User: What surface does this nanobody cover on its target, a bacterial restriction endonuclease type IV Mrr domain-containing protein?

Target: MEERSVLHPNQFQVNEAWIAFKLNDRPIRTEQDGDFDFIALMDTASCFILSSASVPAHGAEPTEMESRRLLQQGQERKKQLPKTLLVPSGQPAQFLAAAARRKGIEVVCVEENQLLIFIGEAREGFRERFGSGDAR

Starting nanobody: ELQLVESGGGLVQAGGSLTVSCAASGFTFSARTMGWSRQAPGKERELVAAIFPDGSTKYADTVKGRFTISRDNAKNTLYLQMNSLKPEDTAMYYCAKGDSFRPDGLSYWGQGTQVTVSG

Reply: It covers a target helix bearing Glu121, Glu124, Glu128 and Arg129, a loop from Cys47 to Ile49, and a patch from His8 to Asn10. The binder's CDR1 meets the helix, CDR2 meets the patch, and CDR3 spans helix and loop. Numbering is sequential along each chain. All structures and binding effects here are computed, and none has been tested by experiment.

User: What happens with Lys97→Leu and Asp99→Glu in the binder?

Reply: In CDR3, Lys97 forms a salt bridge with target Glu128, and Asp99 with target Arg129. The pair of mutations is computed to be strongly unfavorable. No reliable binding arrangement emerges. Disrupted charge pairing may be responsible, but neither mutation can be blamed alone.

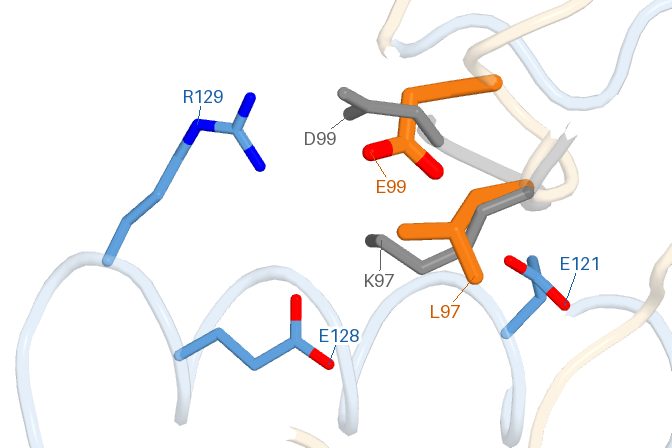
Lys97→Leu and Asp99→Glu are overlaid on the earlier pose near target Glu121, Glu128 and Arg129, with old side chains gray, new ones orange and target residues blue. The close-ups each come from a single predicted structure, whose polar contacts are dashed; a bond that most other predictions lack is treated as absent in the text.

User: What about Asp54→Tyr with Pro103→Leu?

Reply: Asp54 in CDR2 grazes target His8 and Ile117, while Pro103 in CDR3 rests on target Phe48. This mutant is also computed to be highly unfavorable. Its placement is uncertain, so crowding by either larger side chain is only a guess.

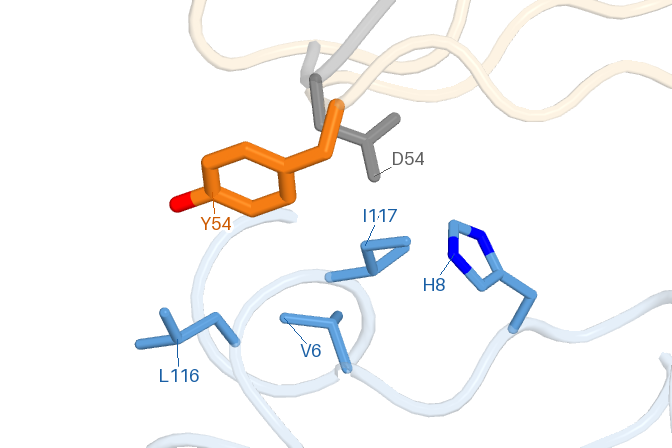
Asp54→Tyr is shown near target His8 and Ile117.

User: And Thr28→Ile with Ser100→Arg?

Reply: Thr28 in CDR1 skims target Glu124. Ser100 in CDR3 hydrogen-bonds to the target backbone at Cys47 and Ile49 and sits against Ile49 and Ala122. The combination is computed to be very unfavorable, leaving no dependable pose. Arginine may be too long for that space, though its effect is not isolated.

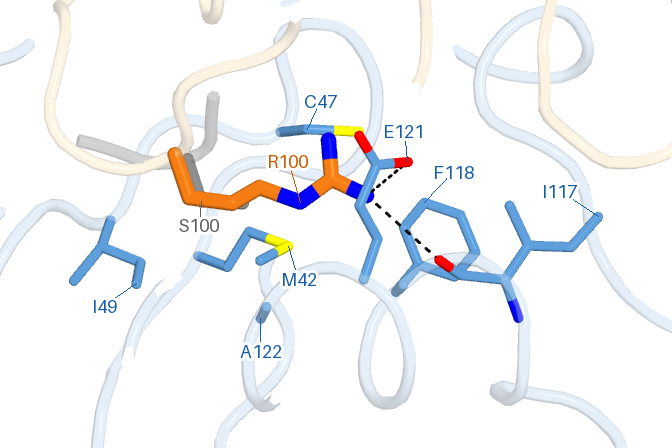
Ser100→Arg is shown among target Cys47, Ile49, Glu121 and Ala122.

User: What does Phe52→Tyr do?

Reply: Phe52 in CDR2 lies against target Pro9. Adding the hydroxyl is computed to be favorable, and this mutant replaces the start as the best design so far. Tyrosine keeps the same proline contact, so the contacts do not explain the gain.

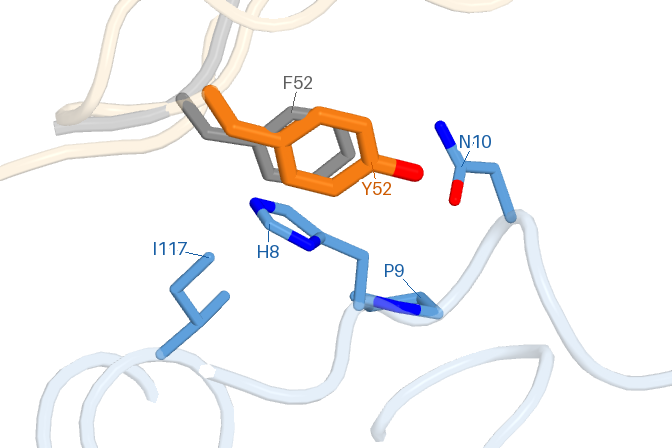
Phe52→Tyr is shown beside target His8, Pro9 and Asn10.

User: How about adding Thr33→Arg and Ser100→His?

Reply: Thr33 in CDR1 hydrogen-bonds to target Glu121 through both backbone and side chain, while Ser100 touches target Cys47, Ile49 and Ala122. Together the mutations are computed to be favorable, and both carry forward.

Arg33 keeps the backbone bond, forms a salt bridge with Glu121 and leans on Cys47. His100 retains the backbone bond to Ile49 and fits against Cys47, Ile49, Glu121 and Ala122. Charge pairing and fuller packing probably help, although neighboring contacts shift too and this mutant alone cannot divide the credit.

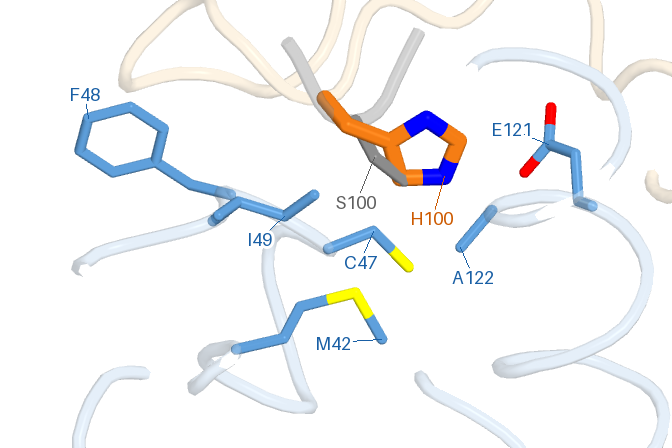
Ser100→His is shown among target Cys47, Ile49, Glu121 and Ala122.

User: What follows from Phe27→Arg?

Reply: Phe27 in CDR1 has only glancing contact with target Glu128. Its replacement is computed to be strongly unfavorable. Arg27 finds no stable partner, binder Thr28 loses a hydrogen bond to target Glu124, and binder Arg32 loses its salt bridge to target Glu121. The ring may support the shape of CDR1.

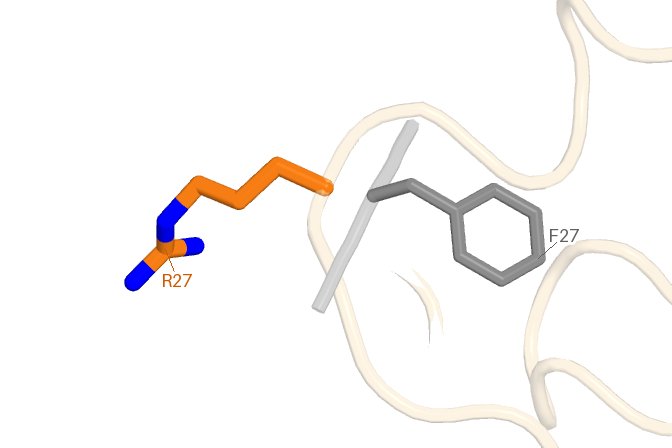
Phe27→Arg is shown with the old binder overlaid on the new pose and no target residue close enough to draw.

User: What if His100→Ser restores the serine?

Reply: His100 nestles between the target's loop and helix. Against the best design so far, the reversal is computed to be unfavorable. Serine regains its hydrogen bond to the Cys47 backbone but no longer packs against Cys47 or Glu121, suggesting that histidine contributes by filling this space.

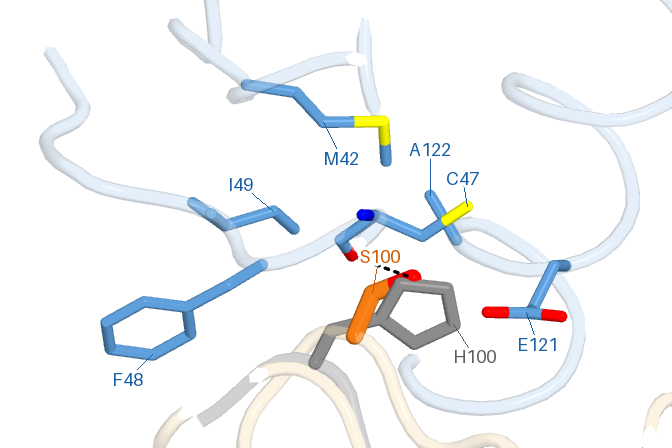
His100→Ser is shown with target Cys47, Ile49, Glu121 and Ala122.

User: And the other reversal, Arg33→Thr?

Reply: Arg33 touches target Cys47 and pairs with Glu121. Restoring threonine is computed to be highly unfavorable. Hydrogen bonds to Glu121 remain, but the salt bridge and Cys47 contact disappear, so arginine's charge and reach both seem useful.

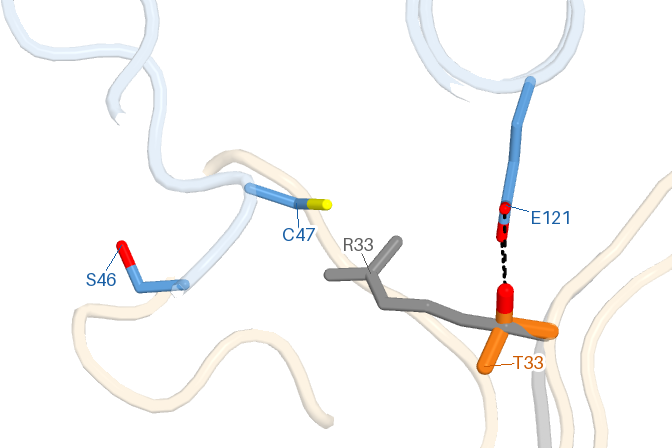
Arg33→Thr is shown near target Ser46, Cys47 and Glu121.

User: How does Phe27→Asn fare?

Reply: The phenylalanine just brushes target Glu128. Asparagine here is computed to be very unfavorable, with no trustworthy placement of the binder. Like arginine, it may fail to provide the support an aromatic ring gives CDR1.

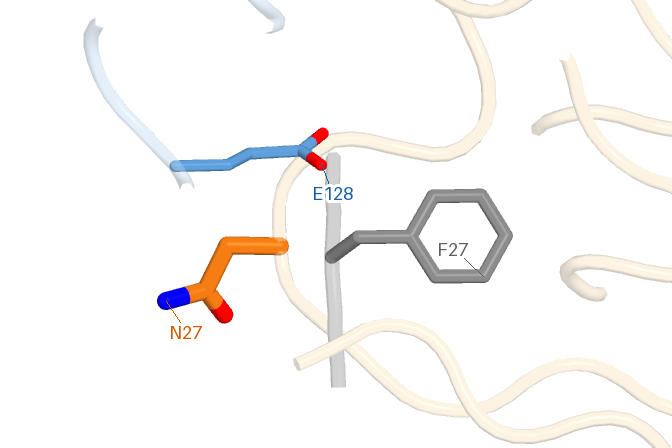
Phe27→Asn is overlaid on the earlier pose near target Glu128.

User: What about Arg32→Leu with Gly98→Pro?

Reply: Arg32 in CDR1 forms salt bridges with target Glu121 and Glu128 and lies along Glu124. Gly98 in CDR3 hardly reaches Glu121. This mutant is computed to be strongly unfavorable. Leucine still touches Glu121 and Glu124, and proline meets Glu121, but those salt bridges are gone. Lost charge, a constrained CDR3 backbone or both could be the cause.

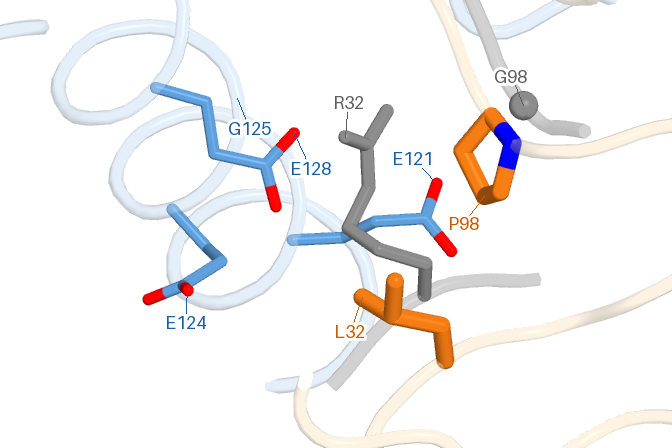
Arg32→Leu and Gly98→Pro are shown beside target Glu121, Glu124 and Glu128.

User: And Phe27→Tyr?

Reply: Again the original ring only grazes target Glu128. The mutation is computed to be about neutral, so Phe27 stays. Tyrosine makes the same marginal contact. Its tolerance, unlike arginine or asparagine, fits a structural need for an aromatic ring.

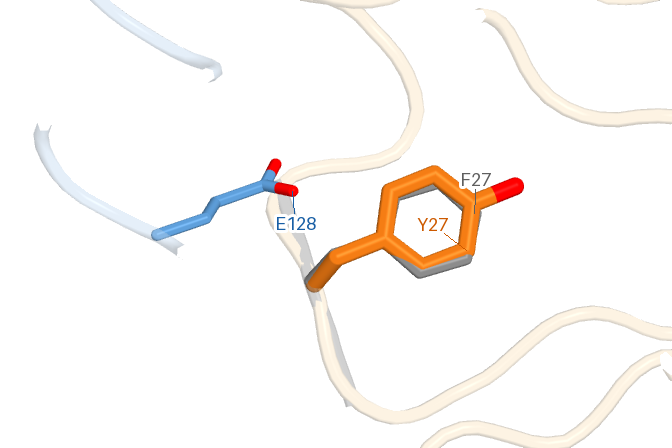
Phe27→Tyr is shown near target Glu128.

User: What does Phe101→Trp do?

Reply: In the best design so far, Phe101 in CDR3 rests on target Ile49 and Arg129. Tryptophan is computed to be favorable and is carried forward. It keeps those contacts and adds Gly125 and Phe126, probably because its broader ring covers more of the helix.

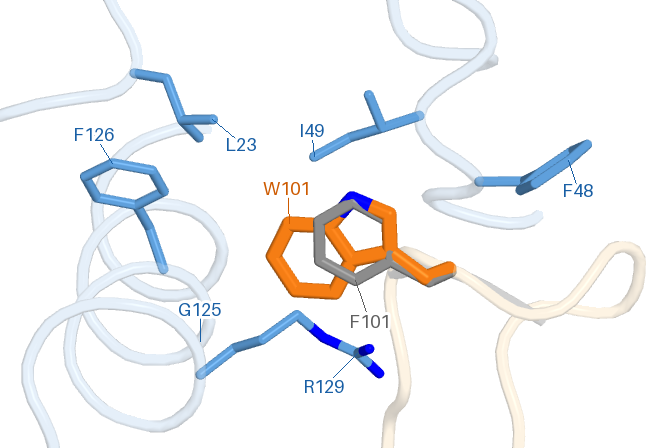
Phe101→Trp is shown with target Ile49, Gly125, Phe126 and Arg129.

User: How about Tyr52→His with Asp104→Gly?

Reply: Tyr52 lies against target His8 and Pro9, while Asp104 in CDR3 skims target Ser46. The pair is computed to be unfavorable. Histidine keeps the ring contacts and adds a hydrogen bond to target Asn10, and glycine brushes Ser46 and Phe48. A smaller ring or a looser CDR3 might outweigh the new bond, but the effects cannot be separated.

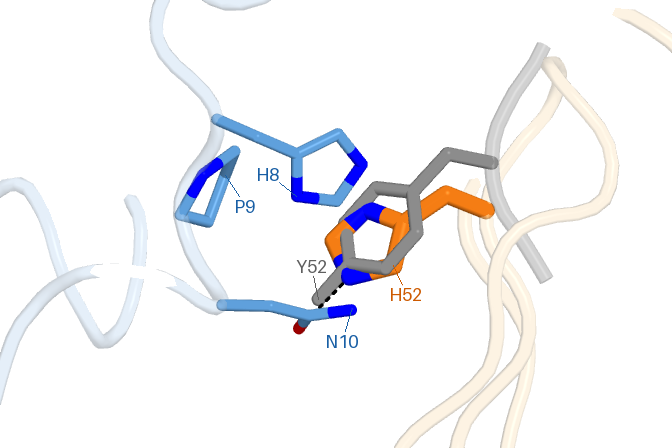
Tyr52→His is shown beside target His8, Pro9 and Asn10.

User: What happens with Ser56→Asn?

Reply: Ser56 in CDR2 touches target His8 and hydrogen-bonds to it. The swap is computed to make little difference, and serine stays. Asparagine keeps the contact without the hydrogen bond, which suggests that this bond matters little.

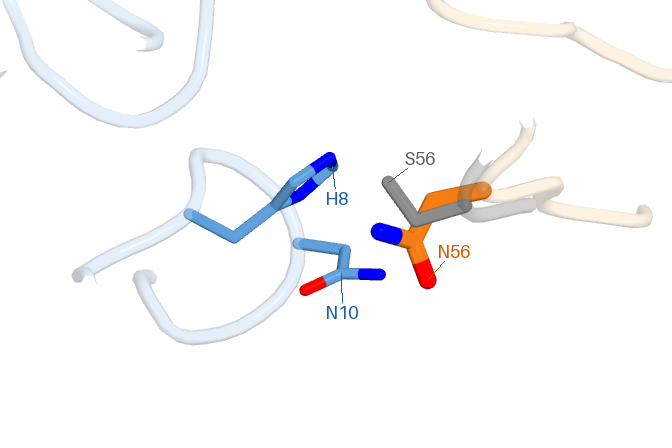
Ser56→Asn is shown near target His8 and Asn10.

User: And Arg33→Tyr?

Reply: Besides pairing with target Glu121 and touching Cys47, Arg33 now hydrogen-bonds to the backbone of target Ser46. Tyrosine is computed to be unfavorable. It preserves the packing and the backbone bond to Glu121 but loses the salt bridge and the Ser46 bond. Bulk apparently cannot replace these polar interactions.

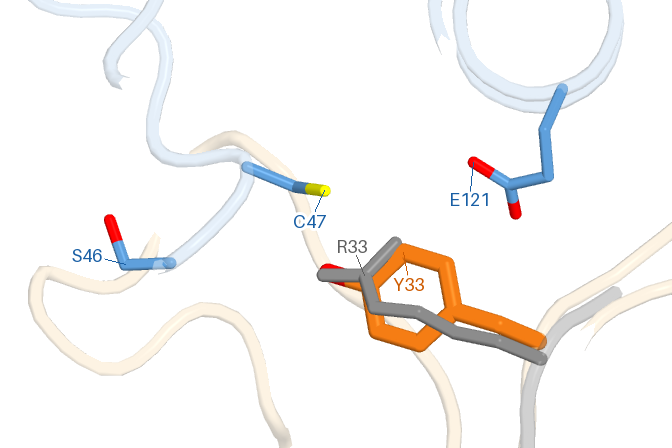
Arg33→Tyr is shown with target Ser46, Cys47 and Glu121.

User: What about Arg33→Asn?

Reply: The arginine has those same contacts with target Ser46, Cys47 and Glu121. This replacement, too, is computed to be unfavorable. Asparagine hydrogen-bonds to Glu121 but gives up Ser46 and Cys47. Like threonine and tyrosine, it lacks the positive charge that this acidic site seems to prefer.

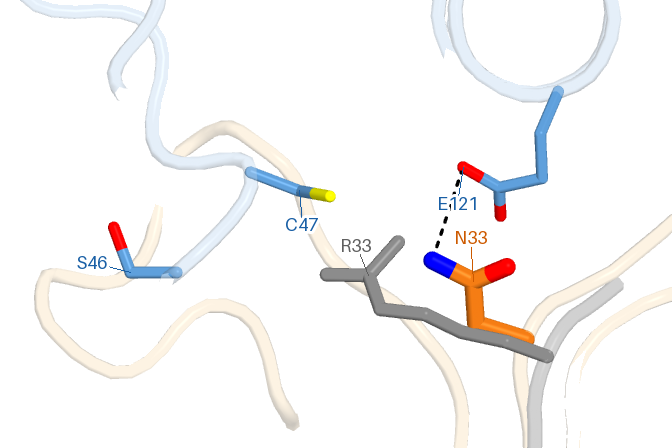
Arg33→Asn is shown with target Ser46, Cys47 and Glu121.

User: How does His100→Tyr fare?

Reply: His100 sits among target Cys47, Ile49, Glu121 and Ala122. The mutation is computed to be highly unfavorable, and no reliable complex emerges. The recess plausibly accommodates histidine but not the longer tyrosine.

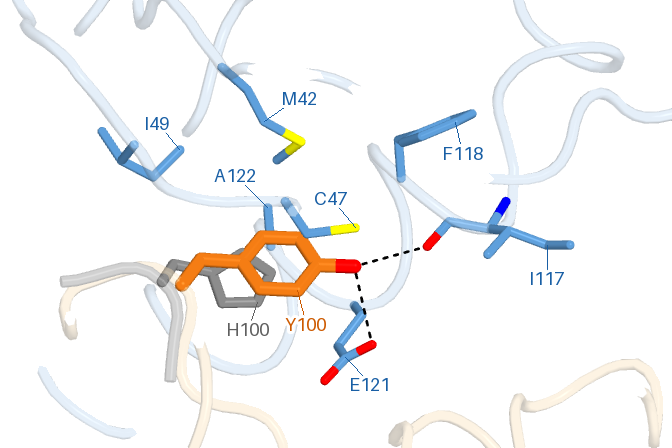
His100→Tyr is shown among target Met42, Cys47, Ile49, Glu121 and Ala122.

User: Which design is best overall?

Reply: It combines Thr33→Arg, Phe52→Tyr, Ser100→His and Phe101→Trp. It is computed to be far more favorable than the start, and its interface is predicted with confidence.

Final nanobody: ELQLVESGGGLVQAGGSLTVSCAASGFTFSARRMGWSRQAPGKERELVAAIYPDGSTKYADTVKGRFTISRDNAKNTLYLQMNSLKPEDTAMYYCAKGDHWRPDGLSYWGQGTQVTVSG

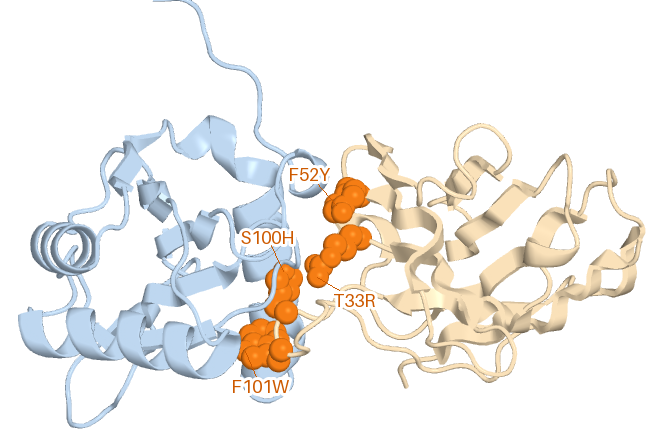
The whole final complex is shown with the target pale blue, the binder pale orange and side chains that differ from the start as orange spheres.

User: What does this target want from a binder?

Reply: The predictions favor positive charge facing the target's acidic helix. The clearest case is binder Arg33 against Glu121. Binder Arg32 and Lys97 also pair with helix glutamates, though each is changed only alongside another residue. Between the target's loop and helix, the preference is for a compact histidine at binder position 100 and a broad tryptophan at 101. Tyrosine at 52 suits the target's His8 and Pro9 patch, and position 27 appears to need an aromatic ring despite its slight target contact.

They argue against neutral replacements for Arg33, nonaromatic polar residues at 27, and tyrosine or possibly arginine at 100. An extra hydrogen bond does not guarantee better predicted binding, and the favored design instead combines matched charges, rings sized to their sites and an apparently well-supported CDR1.